# Exploring a minibinder's interface with a DUF1499 protein

The target was a bacterial DUF1499 domain-containing protein.

Target sequence: MSSEQLGVKQGKLAPCPDKPNCVSSQSTSEKNGMEPISYNGTAEDALTKLKSILTNRDRTKVVEADTHYIRAEETSKLMKFVDDIEFYIDTAGEHIHFRSASRKGYSDFGVNKKRMEEIKEAFEK

Starting minibinder: SEIKILANILIEVKRFYSVKLTLLNESKQRLPELQQNPQLADPDDPDDTPESYEFFIPMYKKILKITKKIIKIIIKKLKKLIA

The predicted pose of the binder on its target:
């Protein structure tokens, strides 16, 4: 999926394609689904914490940020695969929804899921 | 650690293999379609021709064979480091 089709529309991030190289907190599929991140406090504090976590990750660049949305790109060290990482802060439910997906290929061998597990763990500390 | 670095390299090489395998399969599907109906060719894609896919298919097969050998080498090195 190209970066121009990313973002939030009516509270929804882009769906995951039918491929194992995408995870989303808004997918109901067992293959692509993950639980969202719960947060306390203001959306602004959650956003600031997310930005800090993302900028501390290797080869990760925040490329778009809004009051309720962040997009980052993580580039792999050797082959330069780019994965898109998105967050949408849902103030109604006090959840951070996310999508992490590879641009190319079929299988990512668990890279996107592991990335989101790491970010979620860092945020919930 | 050396094991973590090599494991990450293995994942990247496997992802590269997956991308090239997809391109091979798409080329193998597209070639006979264009041979039977040349009108299906995308005029905006200069590579969407039978000649291109006839070149791409053996190229991708060779890349996949080499990449698979590299994967086996990395796995062998990881097993040696773990032992």
């Amino acid at each position: 999926m190209s970066s121009e089709q990313l973002g939030v529309k009516q509270g929804k991030l882009a769906p995951c394609p039918d491929k194992p190289n995408c995870v989303s907190s808004q997918s109901t599929s067992e293959k692509n689904g993950m639980e969202p991140i719960s947060y306390n406090g203001t959306a602004e504090d959650a956003l600031t914490k997310l930005k800090s976590i993302l900028t501390n990750r290797d080869r990760t660049k925040v490329v778009e940020a809004d009051t309720h949305y962040i997009r980052a790109e993580e580039t792999s060290k050797l082959m330069k695969f780019v994965d898109d990482i998105e967050f949408y802060i849902d103030t109604a439910g006090e959840h951070i929804h996310f999508r992490s997906a590879s641009r190319k290929g079929y299988s990512d061998f668990g890279v996107n899921k592991k990335r989101m597990e790491e970010i979620k763990e860092a945020f919930e500390k | 650690s050396e094991i973590k670095i090599l494991a990450n390299i293995l994942i990247e090489v496997k992802r590269f293999y997956s991308v090239k395998l997809t391109l091979l399969n798409e080329s193998k599907q597209r070639l006979p379609e264009l041979q039977q109906n040349p009108q299906l060719a995308d005029p905006d894609d200069p590579d969407d021709t039978p000649e291109s896919y006839e070149f791409f298919i053996p190229m991708y097969k060779k890349i996949l064979k080499i990449t698979k050998k590299i994967i086996k080498i990395i796995i062998k090195k990881l097993k040696k480091l773990i032992a």

All structures and outcomes described here were predicted by computation and have not been checked by experiment.

## 1. Arginine 15 to proline

Changing the binder's arginine 15 to proline made predicted affinity fall sharply, so the starting sequence remained the working design. From the binder's first helix, Arg15 had formed a salt bridge with the target's Asp83, hydrogen-bonded to its Ser102, and rested against its Phe81, Asp108 and Phe109. The mutant could not be placed reliably on the target. Proline can make neither polar interaction, and probably also disturbed the helix.

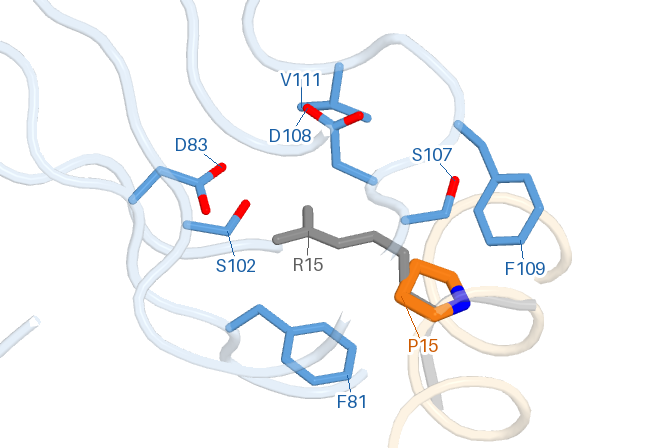
Arginine 15 (gray) to proline (orange), overlaid on the earlier pose, with target residues including Phe81, Asp83 and Ser102 in blue. Dashes in these pictures mark polar contacts in a single prediction; the discussion ignores those that don't recur across predictions.

## 2. Glutamate 12 to methionine

With glutamate 12 changed to methionine, the mutant scored far below the working design. Glu12, on the same helix, had hydrogen-bonded to the target's Ser76 and to the backbone of its loop residues Lys77, Leu78 and Met79. A carboxylate can accept several hydrogen bonds at once. Methionine offers similar length without that ability, which may explain why no dependable binding pose emerged.

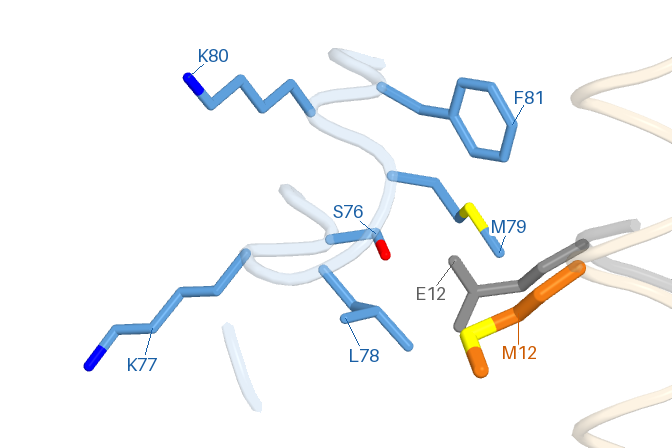
Glutamate 12 to methionine, beside target residues Ser76 through Phe81.

## 3. Glutamate 12 to lysine

Computed binding went down steeply on changing glutamate 12 to lysine, and the binder's placement became uncertain. Lysine reverses the charge and donates hydrogen bonds, a likely mismatch for the backbone NH groups of the target loop. Being polar was evidently not enough.

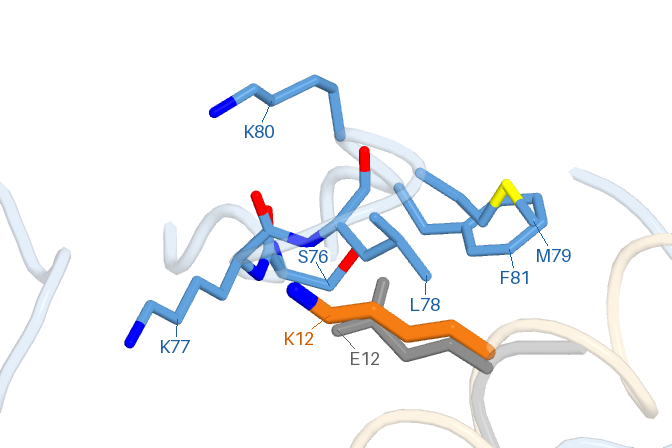
Glutamate 12 to lysine, overlaid on the earlier pose near target Ser76, Lys77, Leu78 and Met79.

## 4. Lysine 14 to methionine

Changing lysine 14 to methionine raised predicted affinity, and this mutant became the working design. Both side chains reached from the first helix to lie against the target's Phe109. Methionine is flexible and uncharged, so it probably made a better neighbor for that aromatic ring.

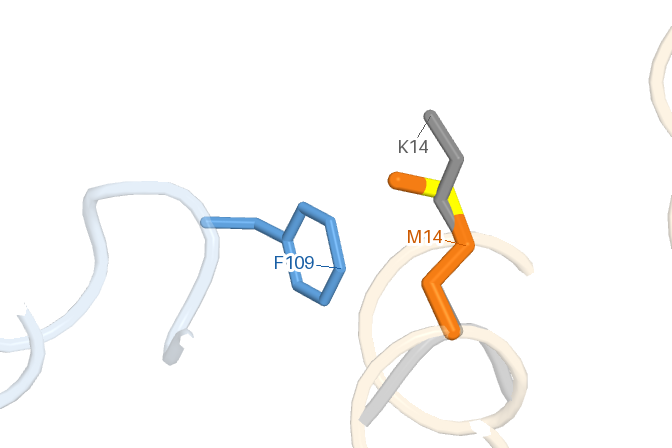
Lysine 14 to methionine, next to target Phe109.

## 5. Serine 18 to tyrosine

The substitution of serine 18 to tyrosine made binding less likely, by the model, and was dropped. Ser18, a helical turn beyond Met14, had hydrogen-bonded to the backbone of the target's Tyr106 and Ser107. Tyrosine instead leaned on target Phe109, while the binder's Phe16 gained contact with target Phe81. The added packing apparently did not repay the lost hydrogen bonds.

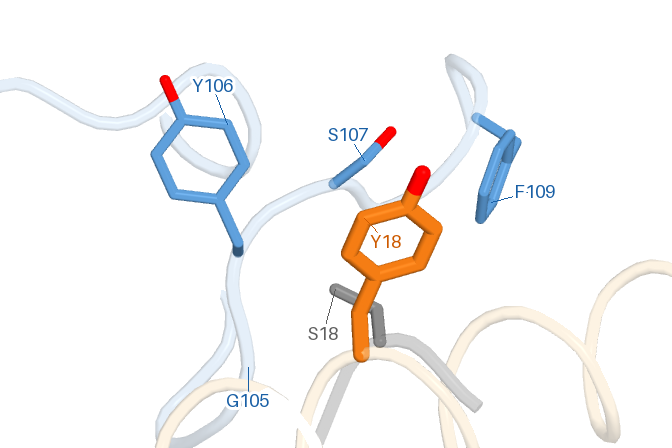
Serine 18 to tyrosine, with target Tyr106, Ser107 and Phe109.

## 6. Arginine 15 to glutamine

Predicted affinity fell a long way when arginine 15 was changed to glutamine. Glutamine still lay against the target's Phe81, Asp108 and Phe109, and binder Phe16 picked up contact with Phe81. However, the links to target Asp83 and Ser102 were gone, suggesting that arginine's charge and reach mattered beyond simply filling space.

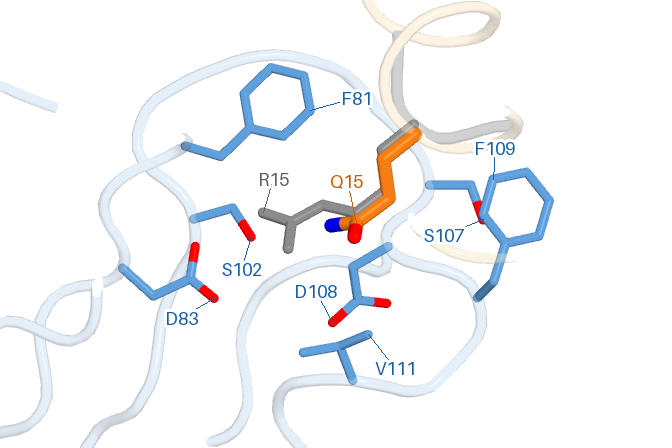
Arginine 15 to glutamine, among target Phe81, Asp83, Ser102 and Phe109.

## 7. Isoleucine 11 to leucine

The isoleucine 11 to leucine mutant scored below the working design. Ile11 had only grazed the target's Asp108 and Val111, and leucine brushed its Phe109 instead. Such faint contacts did not explain the decline.

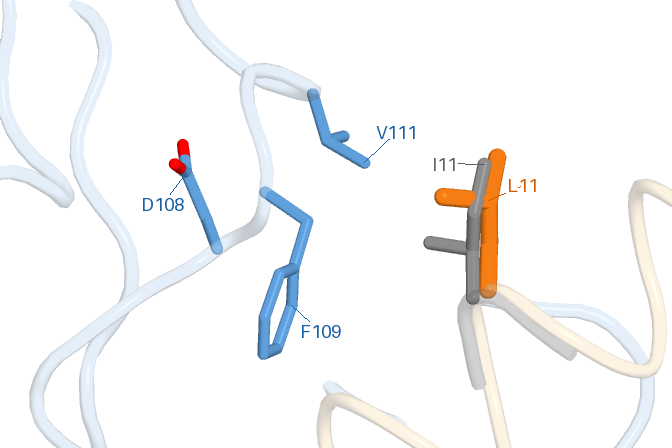
Isoleucine 11 to leucine, near target Asp108, Phe109 and Val111.

## 8. Glutamate 12 to isoleucine and valine 19 to aspartate

Together, glutamate 12 to isoleucine and valine 19 to aspartate sent computed binding far down, leaving no trustworthy pose. Isoleucine could not reproduce Glu12's hydrogen bonds, and aspartate put a charge where Val19 had nestled against the target's Lys104 and Gly105. The loss of Glu12 could have been sufficient, so the effect of Asp19 remained unknown.

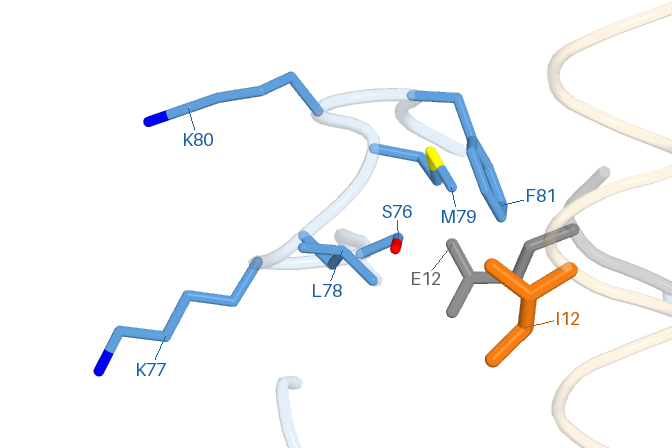
Glutamate 12 to isoleucine, beside target residues Ser76 through Phe81.

## 9. Phenylalanine 16 to glutamate and threonine 22 to aspartate

Changing phenylalanine 16 to glutamate and threonine 22 to aspartate left predicted affinity about level, and neither was kept. Phe16 had rested on the target's Met79, whereas Glu16 only skimmed its Phe81. Farther along the helix, Thr22 had scarcely reached target Gly105 and Tyr106, while Asp22 sat against the former and hydrogen-bonded to the latter's backbone. A loss and a gain may have cancelled, or both may have mattered little.

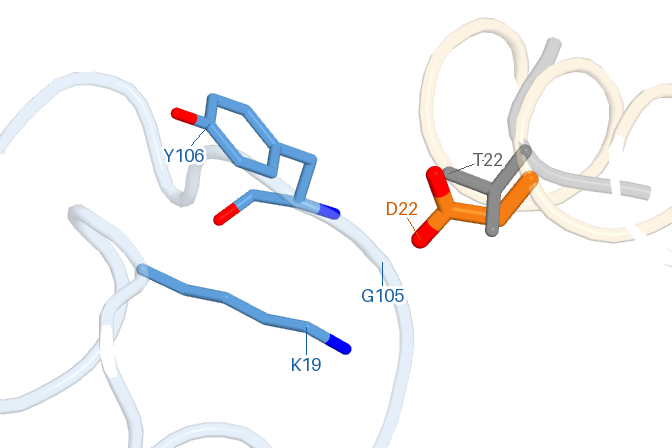
Threonine 22 to aspartate, with target Lys19, Gly105 and Tyr106.

## 10. Threonine 22 to valine

Computed binding went up with threonine 22 to valine, which joined Met14 in the working design. Threonine's glancing contacts gave way to firmer packing against the target's Gly105. Valine has nearly the same shape, with a methyl in place of the hydroxyl, and that nonpolar surface may have settled more readily against the glycine backbone.

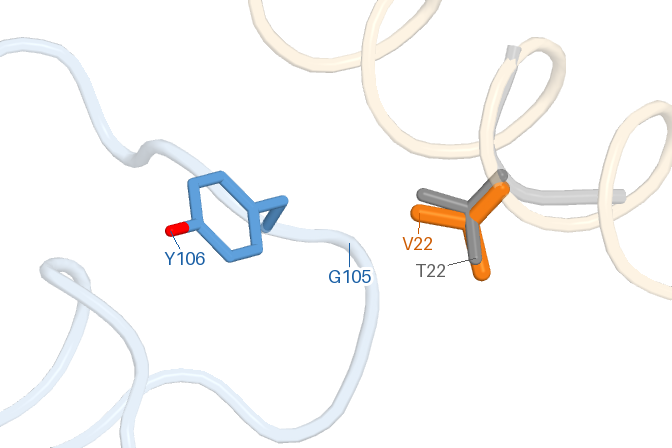
Threonine 22 to valine, beside target Gly105 and Tyr106.

## 11. Glutamate 12 to leucine and serine 18 to leucine

A mutant combining glutamate 12 to leucine with serine 18 to leucine was much less likely to bind, by the model. It had no convincing position on the target. The substitutions removed hydrogen-bond partners for two target loops, around Leu78 and Tyr106. That probably caused the drop, although their shares could not be separated.

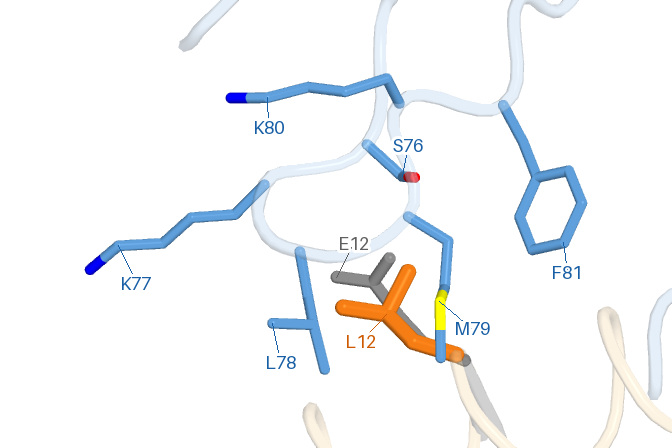
Glutamate 12 to leucine, overlaid on the earlier pose beside target Ser76 through Phe81.

## 12. Isoleucine 11 to valine

Shortening isoleucine 11 to valine left computed binding essentially unchanged, and the working design kept isoleucine. Both residues made light contact with the target's Asp108 and Val111. Unlike leucine, they both branch close to the backbone, a shape that may have suited this position.

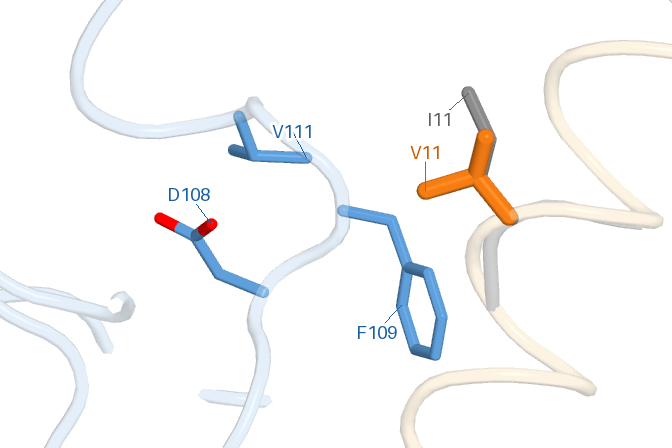
Isoleucine 11 to valine, near target Asp108, Phe109 and Val111.

## 13. Serine 18 to aspartate and leucine 23 to aspartate

Predicted affinity rose with serine 18 to aspartate and leucine 23 to aspartate, and both entered the working design. Asp18 preserved serine's hydrogen bonds to the backbone of target Tyr106 and Ser107, and added packing against those residues and Phe109. Binder position 23 had no consistent target contact before or after. A compact carboxylate fitting the loop was a plausible explanation, but neither substitution was tested alone.

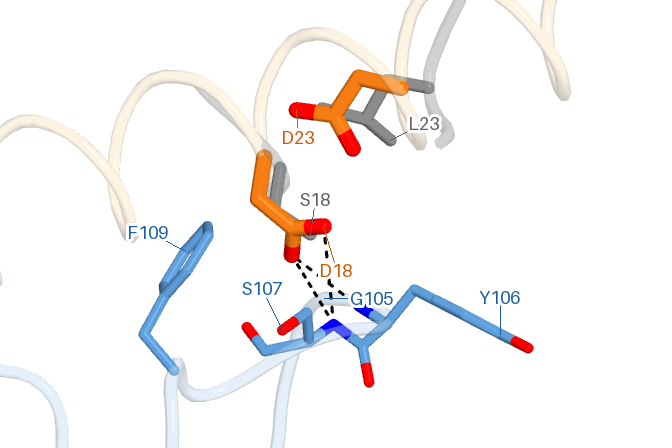
Serine 18 to aspartate and leucine 23 to aspartate, with target Gly105, Tyr106, Ser107 and Phe109.

## 14. Arginine 15 to asparagine

The arginine 15 to asparagine mutant scored far below the working design, and its pose was unresolved. Short and neutral, asparagine could not replace the salt bridge to the target's Asp83, and probably offered little surface to its Phe81 and Phe109.

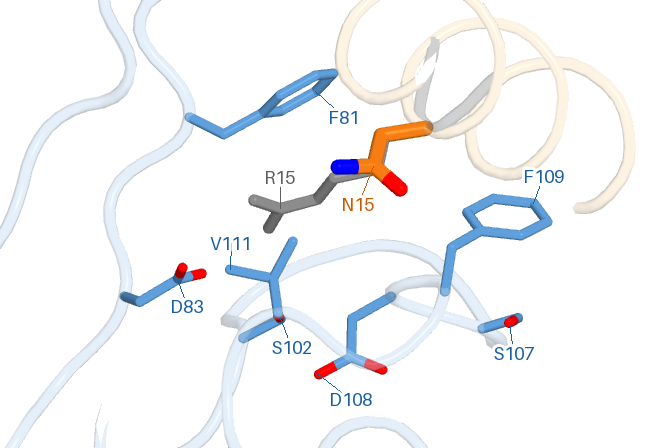
Arginine 15 to asparagine, overlaid on the earlier pose among target Phe81, Asp83, Ser102 and Phe109.

## 15. Arginine 15 to glutamate and valine 22 to isoleucine

Pairing arginine 15 to glutamate with valine 22 to isoleucine caused a large fall in predicted affinity. No reliable complex emerged, plausibly because glutamate brought a negative charge toward the target's Asp83 and Asp108. Whether isoleucine could fit Val22's place against target Gly105 and Tyr106 stayed an open question.

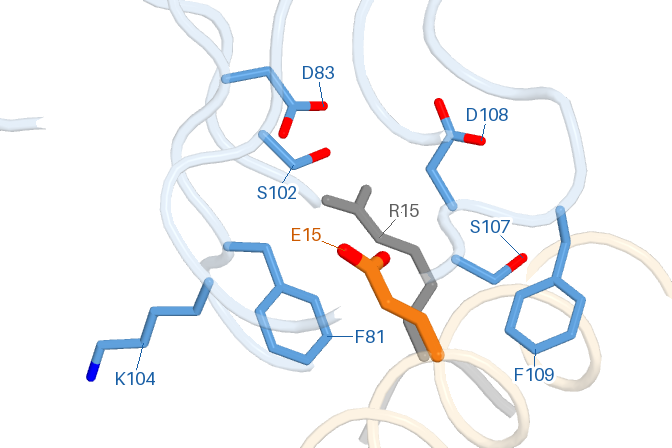
Arginine 15 to glutamate, overlaid on the earlier pose near target Asp83, Ser102 and Asp108.

## 16. Arginine 15 to isoleucine

Changing arginine 15 to isoleucine lowered computed binding, so arginine stayed. Isoleucine held on to the target's Phe81, Asp108 and Phe109 but lost the bonds to Asp83 and Ser102, and binder Asp18 lost its packing against Phe109. The decline was milder than for other substitutions here, perhaps because a hydrophobic side chain suited the two rings, though most of those were made in earlier working designs.

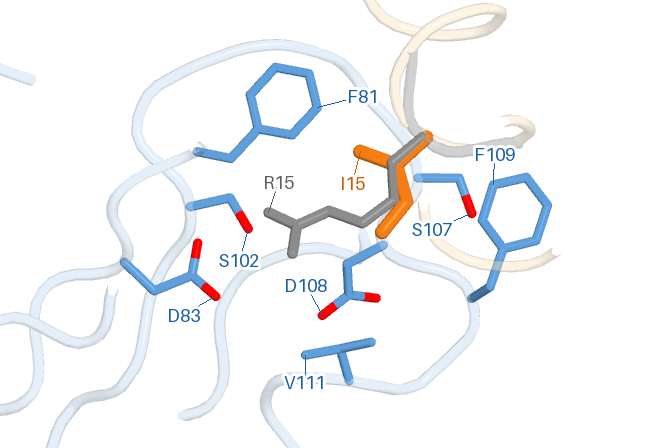
Arginine 15 to isoleucine, among target Phe81, Asp83, Asp108 and Phe109.

## 17. Valine 13 to phenylalanine and lysine 20 to serine

By the model, valine 13 to phenylalanine plus lysine 20 to serine made binding less likely, and the pair was discarded. Val13 had lightly touched the target's Met79, whereas Phe13 made no lasting contact, and neither did either residue at position 20. The binder also adopted a different pose. The bulky ring might have prompted that shift, but the contacts did not establish a cause.

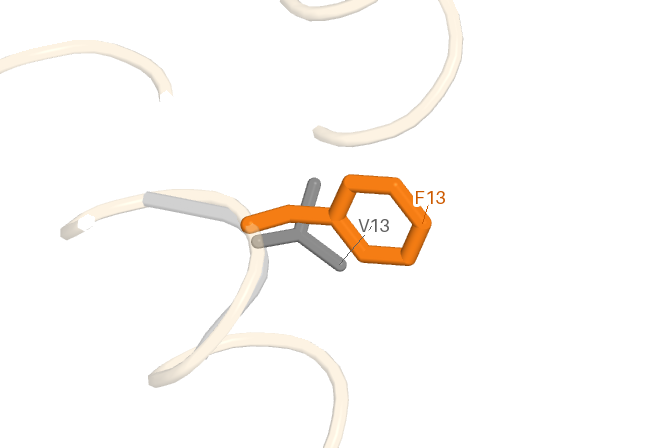
Valine 13 to phenylalanine, with the earlier binder overlaid on the mutant's pose and no target residue near enough to draw.

## The final design and what the predictions favored

The best design was mutant 13, which scored far above the start. It carried lysine 14 to methionine, serine 18 to aspartate, threonine 22 to valine and leucine 23 to aspartate.

Final sequence: SEIKILANILIEVMRFYDVKLVDLNESKQRLPELQQNPQLADPDDPDDTPESYEFFIPMYKKILKITKKIIKIIIKKLKKLIA

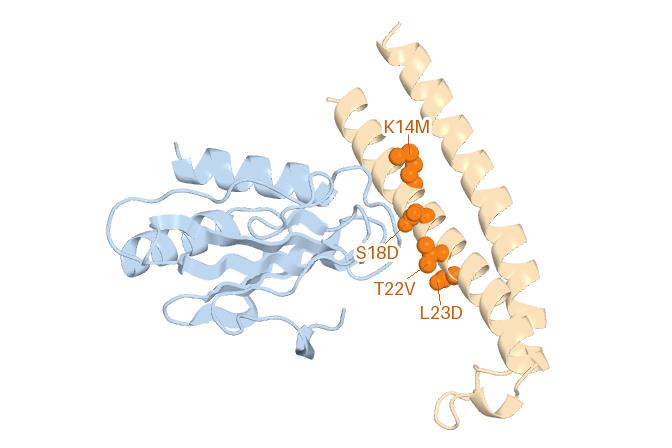
The final complex, with the target in pale blue, the binder in pale orange and side chains that differ from the start as orange spheres.

The confidently modelled interface ran along the binder's first helix, where the predictions favored two charged anchors. Glu12 supplied a carboxylate for the target's Ser76 and the backbone of Lys77 through Met79. Arg15 supplied a long, positive side chain that reached target Asp83 and Ser102. At binder position 18, they favored a small polar residue able to bond to the backbone of target Tyr106 and Ser107, with aspartate doing best in the company of binder Asp23.

Around those bonds, the predictions favored nonpolar packing: binder Met14 on target Phe109, and binder Val22 on target Gly105 and Tyr106. The binder's Ile9, Phe16 and Val19 completed the surface against the target's Leu78, Met79, Phe81 and Lys104, though none was varied alone. The predictions argued against tyrosine at binder position 18, leucine at 11, the pairing of Phe13 with Ser20 and, above all, replacing Glu12 or Arg15.